User: The target is FAD assembly factor SdhE from a Gammaproteobacteria bacterium.

Target sequence: MQISKIKWRCRKGLRELDILLTYFVETEYDNLSYKEKDLFLELIDFDSQELFNILLGKEICDQKFLNLIKVIKKVYKLKLNE

Starting minibinder: SPSLLAVIRKLSPRDRIRFIYFLILLILTDLEEELKKEKGKNEEEKEEKKKIIEKLKPLAEEVKRQIEEEEQQ

Structure prediction before any mutation:
């Protein structure tokens, strides 16, 4: 799937989440393994509030997503040192 | 690839402060999870993370208050 189409799917209507996910797609998606890319595409189909709560640690997700959630949350660390 | 700062600079002032608030919350959850995983580890490193959390929590509350103040106008 093309990056532009994935970015469009990241627009879930919760502004803070949309910004983070779009940034992740623009900067880190291509670095993901094929397995992680498939999981990411599955993850962005989640309800916006559910994914927001998962990222903030308020809700538990399927164990298969845990590493990906960690990578998404760390994107700010990778780019703040510019 | 663009820096996160470049992305933040392009946001409206309204979106910028809300995104910054979200980032602070993400940092707090990350530090709290690291403390849980580090049972029996270096006490100096654990204390440093606790100090950062103690500084960030009041900052998060201040930013939240500013967001709420703007919404009342």
């Amino acid at each position: 799937m093309q990056i532009s189409k994935i970015k469009w799917r990241c627009r879930k209507g919760l502004r803070e989440l949309d910004i983070l996910l779009t940034y992740f797609v623009e900067t880190e998606y291509d670095n993901l393994s094929y397995k992680e890319k498939d999981l990411f595409l599955e993850l962005i189909d989640f309800d916006s509030q559910e994914l927001f709560n998962i990222l903030l640690g308020k809700e538990i997700c399927d164990q298969k997503f845990l590493n990906l959630i960690k990578v998404i949350k760390k994107v700010y660390k990778l780019k703040l040192n510019e | 690839s663009p820096s996160l700062l470049a992305v933040i600079r392009k946001l409206s002032p309204r979106d910028r402060i809300r995104f910054i608030y979200f980032l602070i919350l993400l940092i707090l959850t990350d530090l709290e999870e690291e403390l849980k995983k580090e049972k029996g580890k270096n006490e100096e490193e654990k204390e440093e993370k606790k100090k950062i959390i103690e500084k960030l929590k009041p900052l998060a509350e201040e930013v939240k208050r500013q967001i709420e103040e703007e919404e009342q106008q």

All structures and outcomes here come from computation, not experiment.

The first candidate is D30→E, in the binder's second helix, where D30 forms a salt bridge with target K77. Does it reduce predicted binding?

Model: Yes, it reduces predicted binding, so the starting sequence remains the working design. The binder can no longer be placed reliably. Since the charge is unchanged, the extra length may be the problem.

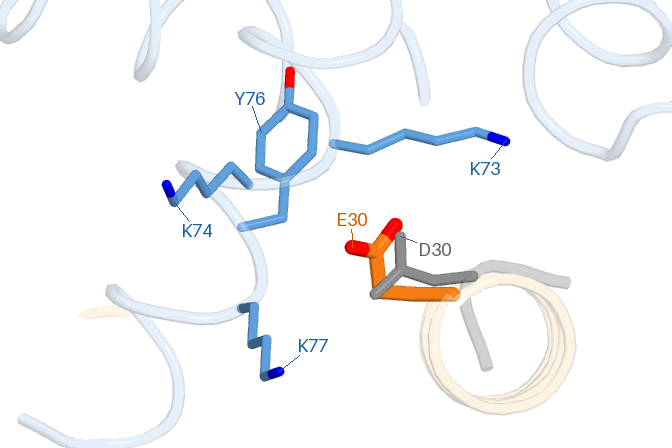
D30→E near target K73, K74, Y76 and K77, with the old side chain gray, the new one orange and target residues blue. Throughout, dashed lines are the polar contacts of just the one model drawn; a bond that most other predictions lack is treated as absent in the text.

User: Binder D15 pairs with target R15, while R18 rests against target E16 and L23 against target Y76. After D15→I, R18→E and L23→F, does binding go down?

Model: Yes, predicted binding goes down, and the edits are dropped. No dependable bound arrangement emerges. Removing a salt bridge and putting an acid beside target E16 could both hurt, but their effects cannot be separated.

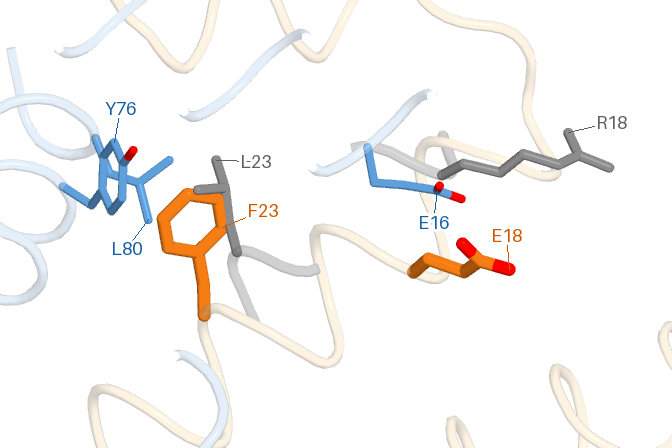
L23→F and R18→E with target E16, Y76 and L80.

User: Binder S3, in the opening loop, only grazes target Y23, K79 and E82. Evaluate the effect of S3→R on affinity.

Model: Predicted affinity decreases, so S3 stays. The binder's placement becomes uncertain, which serine's faint contacts do not explain.

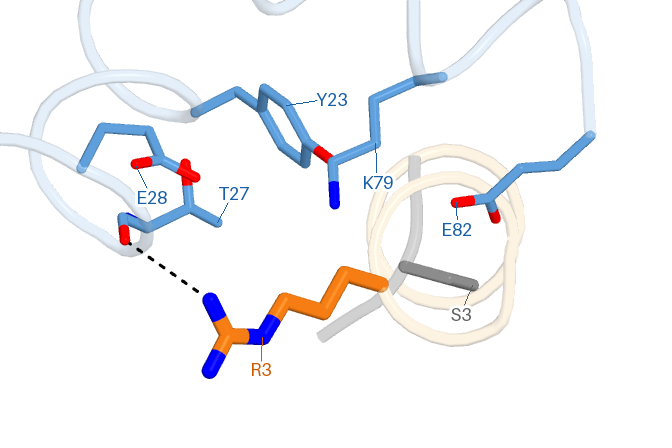
S3→R with target Y23, K79 and E82.

User: Binder L26 touches target L55, L56 and K73. T29 touches target L56 and hydrogen-bonds to K73, while L59, in the third helix, has no stable contact. Do L26→I, T29→S and L59→Q reduce binding?

Model: No, they greatly increase predicted binding, and all enter the working design. I26 lies against target K73, S29 hydrogen-bonds to the backbone of target L56, and Q59 finds no lasting partner. The reshaped side chains may let the second helix sit better, though no single edit can take the credit.

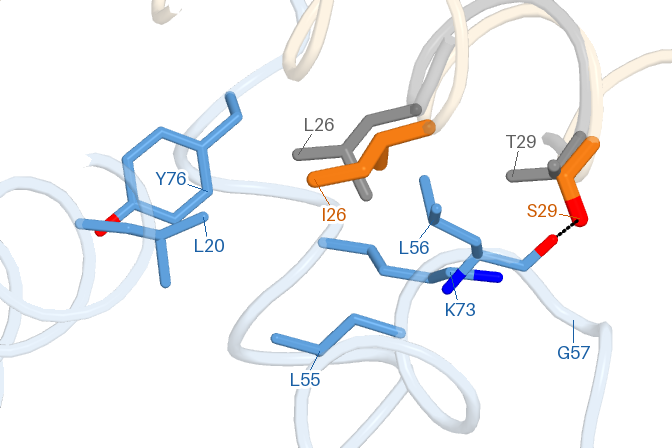
L26→I and T29→S with target L55, L56 and K73.

User: Binder K37 sits in a loop near target K70, another positive charge. After K37→E, does binding go down?

Model: No, predicted binding goes up instead, and E37 is kept. It forms a salt bridge with target K70, and binder E33 gains one with target K73. Turning repulsion into attraction is the likely reason.

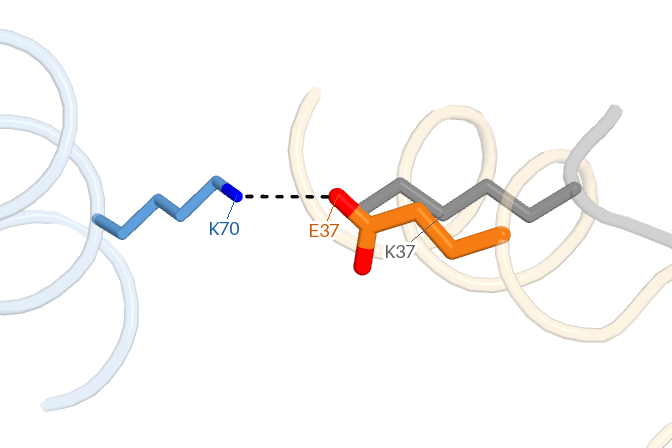
K37→E with target K70.

User: Binder D30 now touches target K73 and pairs with K77, whereas L5 and K49, in the first and third helices, make no lasting contact. Evaluate the effect of L5→K, D30→G and K49→Y on affinity.

Model: Predicted affinity increases, and this becomes the working design. K5 lies against target E82 and hydrogen-bonds to its backbone, while G30 and Y49 only brush target K73 and K77, respectively. Binder I27 gains contact with target Y76, E34 switches its salt bridge from target K77 to K74, and L23 loses target L80. The hold on E82 or the room freed at position 30 may help, but neither is isolated.

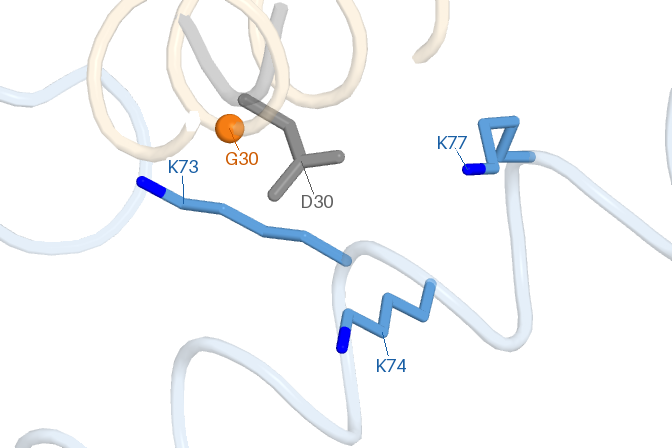
D30→G with target K73, K74 and K77.

User: Binder F19, in the second helix, nestles against target E16, I19 and L20. Does F19→Y reduce binding?

Model: Yes, it sharply reduces predicted binding, so F19 stays. Tyrosine touches the same residues, so the contacts do not explain the loss. Its hydroxyl may be costly to bury beside nonpolar side chains.

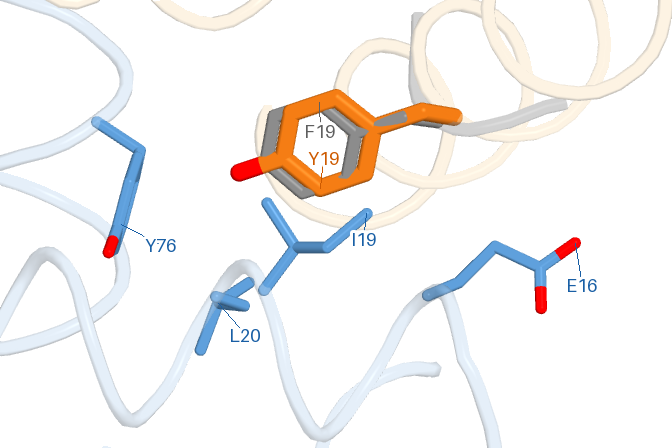
F19→Y with target E16, I19 and L20.

User: Binder R18, just before it, leans on target E16. After R18→S, does binding go down?

Model: Yes, computed binding goes down, and R18 is retained. Serine hydrogen-bonds to target E16, and binder L23 reaches target L80. However, binder P2 and L4 lose their backbone hydrogen bonds to target Y23, and L4 leaves target Y76. Arginine's length and charge may suit the acidic E16 and help position the binder.

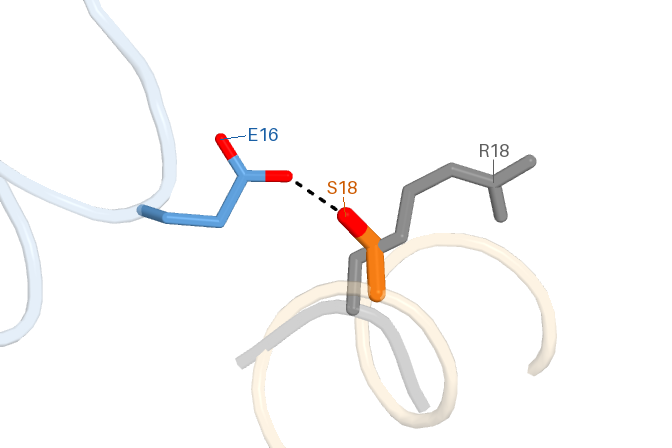
R18→S with target E16.

User: Returning to binder F19 and its contacts with target E16, I19 and L20, evaluate the effect of F19→T on affinity.

Model: There is no discernible effect on predicted affinity, and the working design keeps F19. Threonine holds only target L20, which binder L23 now also touches, perhaps in compensation. The backbone bonds to target Y23 and binder L4's contact with target Y76 vanish here too, so their loss need not be costly. An aromatic ring appears dispensable at position 19.

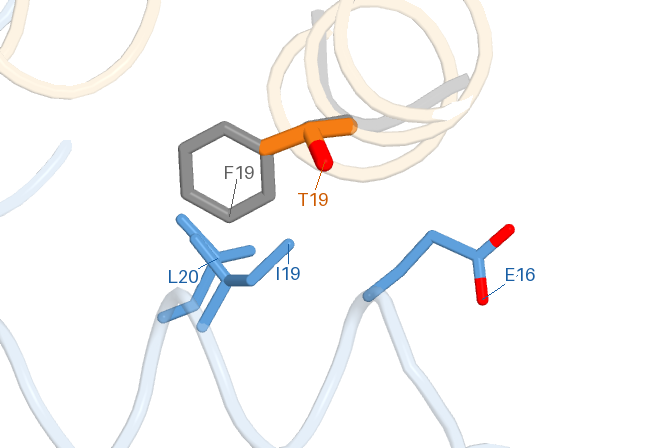
F19→T with target E16, I19 and L20.

User: Binder L31, in the second helix, lies against target K77. Does L31→E reduce binding?

Model: No, it increases predicted binding, and E31 joins the working design. Glutamate preserves the contact with target K77 and adds a salt bridge. It probably suits lysine because it can meet both the hydrocarbon stem and the charged tip.

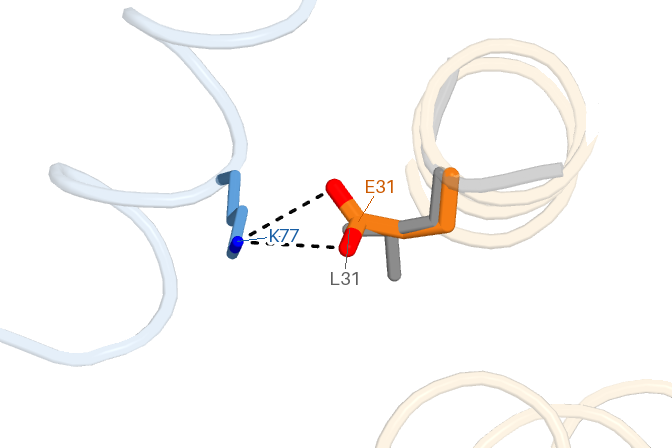
L31→E with target K77.

User: Binder F22 sits among target E16, L17, L20, F52 and L56. After F22→E, does binding go down?

Model: Yes, modelled binding goes down, so F22 stays. Glutamate retains only target F52, and binder P2, L4 and R18 lose contacts, although S29 and E34 gain some. A charged group is probably a poor substitute for a ring in this largely hydrophobic patch.

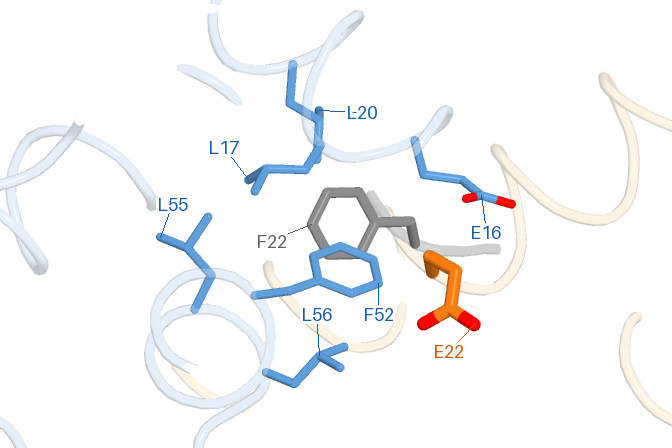
F22→E with target E16, L17, L20, F52 and L56.

User: Binder R18, L23 and L25 touch target E16, Y76 and L56, respectively. Evaluate the effect of R18→M, L23→Y and L25→I on affinity.

Model: Predicted affinity decreases, and the candidate is set aside. M18 and I25 keep the same partners, while the new tyrosine touches target L20, Y76 and L80 and hydrogen-bonds to the Y76 backbone. Binder P2 trades its bond with target Y23 for contact with E26 and T27, and L4 loses target Y76 and K79. The bulkier tyrosine may displace the binder's opening segment, though any of the edits could contribute.

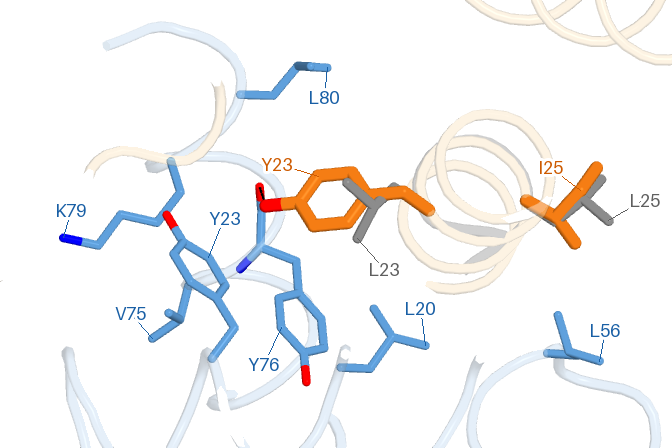
L23→Y and L25→I with target L20, L56, Y76 and L80.

User: Binder G30 skims target K73, E33 forms a salt bridge with that lysine, and K46, in the third helix, has no regular partner. Do G30→Q, E33→Q and K46→I reduce binding?

Model: Yes, they greatly reduce predicted binding, and none is kept. Q30 contacts target K70 and K73, while Q33 and I46 make no stable contact. Binder I26 gains target K73, but I27 loses target Y76 and L80. A longer residue at 30 may shift the helix, consistent with D30→E, although the combined edits leave the cause open.

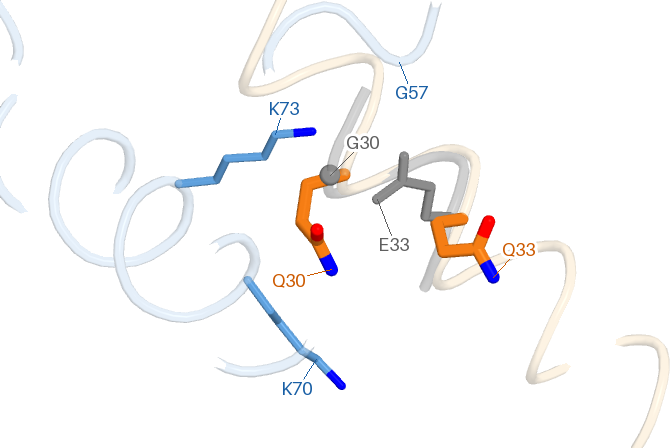
G30→Q and E33→Q with target G57, K70 and K73.

User: After E33→M alone, replacing the binder's salt-bridge partner for target K73, does binding go down?

Model: No, predicted binding stays level, and the working design keeps E33. Methionine lies along target I69, K70 and K73, so nonpolar contact may make up for the lost charge pair.

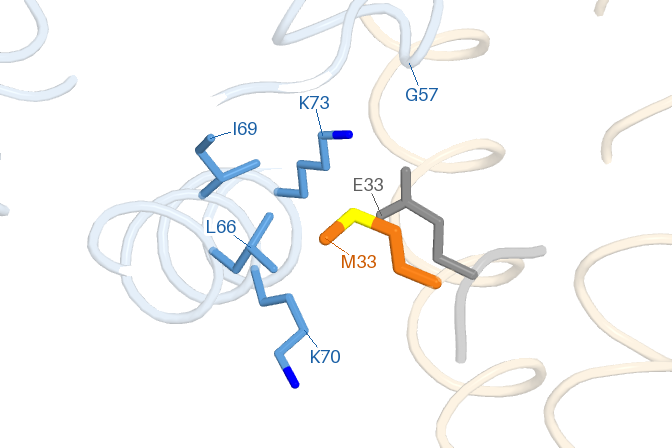
E33→M with target I69, K70 and K73.

User: Binder L4 touches target Y23, Y76, K79 and L80, with a backbone hydrogen bond to Y23. L25 meets target L56, and S29 now hydrogen-bonds to target K73. Evaluate the effect of L4→Y, L25→F and S29→D on affinity.

Model: Predicted affinity decreases steeply, and the edits are discarded. The modelled complex is too uncertain to assign new contacts. The larger rings may crowd sites that fit leucine, or aspartate may sit poorly near target L56.

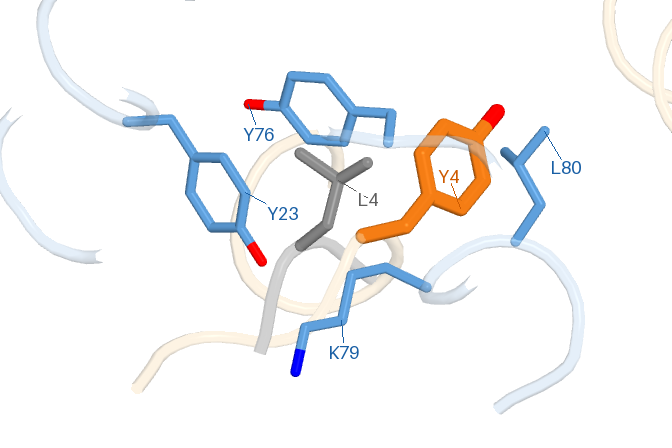
L4→Y with target Y23, Y76, K79 and L80.

User: Binder F19 contacts target E16, I19 and L20, and I27 contacts target Y76, K77 and L80. E45, in the third helix, has no consistent contact. Do F19→L, I27→F and E45→A reduce binding?

Model: Yes, they strongly reduce predicted binding, leaving the working design unchanged. L19 loses target I19, F27 keeps the same neighbors, and A45 remains unengaged. Other contacts rearrange: binder I26 moves from target L56 to K73, and P2 loses its bond to target Y23. Because position 19 tolerates threonine, bulk at 27 is a plausible cause, but it is not tested alone.

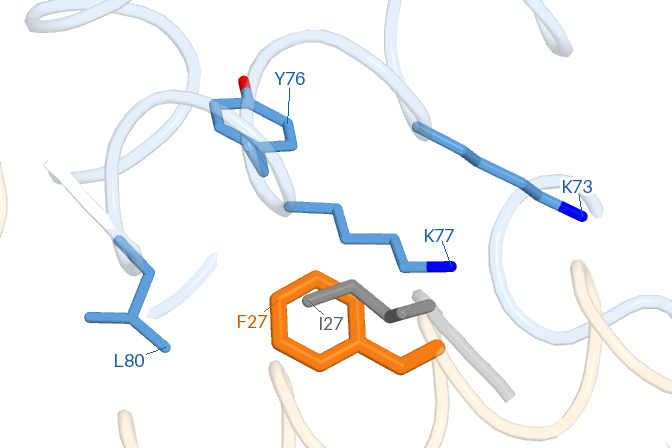
I27→F with target Y76, K77 and L80.

User: Which design comes out best, and what does this target want from a binder?

Model: The best carries L5→K, L26→I, T29→S, D30→G, L31→E, K37→E, K49→Y and L59→Q. It is predicted to bind far better than the start, with a confidently modelled interface.

Final sequence: SPSLKAVIRKLSPRDRIRFIYFLILIILSGEEEELKEEKGKNEEEKEEYKKIIEKLKPQAEEVKRQIEEEEQQ

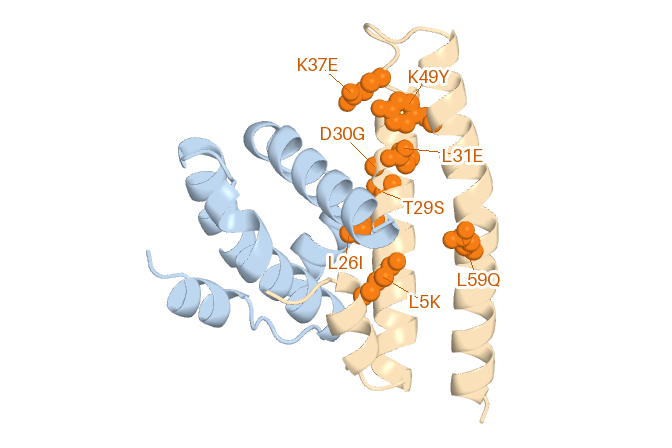
The whole final complex, with the target pale blue, the binder pale orange and side chains that differ from the start as orange spheres.

The predictions favor a hydrophobic center on the binder's second helix. F22 fills the patch around target L17, L20, F52 and L56, while aliphatic residues at 23, 25, 26 and 27 cover target L55, L56, Y76 and L80. Position 19 accepts phenylalanine or threonine. Near the binder's start, P2 and L4 hold target Y23, and K5 reaches target E82.

Around that center, they favor complementary charges. Binder D15 and R18 face target R15 and E16, and glutamates at 31, 33, 34 and 37 meet target K77, K73, K74 and K70, respectively. The evidence is clearest at 31 and 37, while methionine serves about equally well at 33.

They disfavor tyrosine at binder position 19, glutamate at 22 or 30, serine at 18 and arginine at 3. More tentatively, since the evidence comes mostly from combined edits, they favor keeping 29 and 30 small and avoiding aromatic rings at 4, 23, 25 and 27.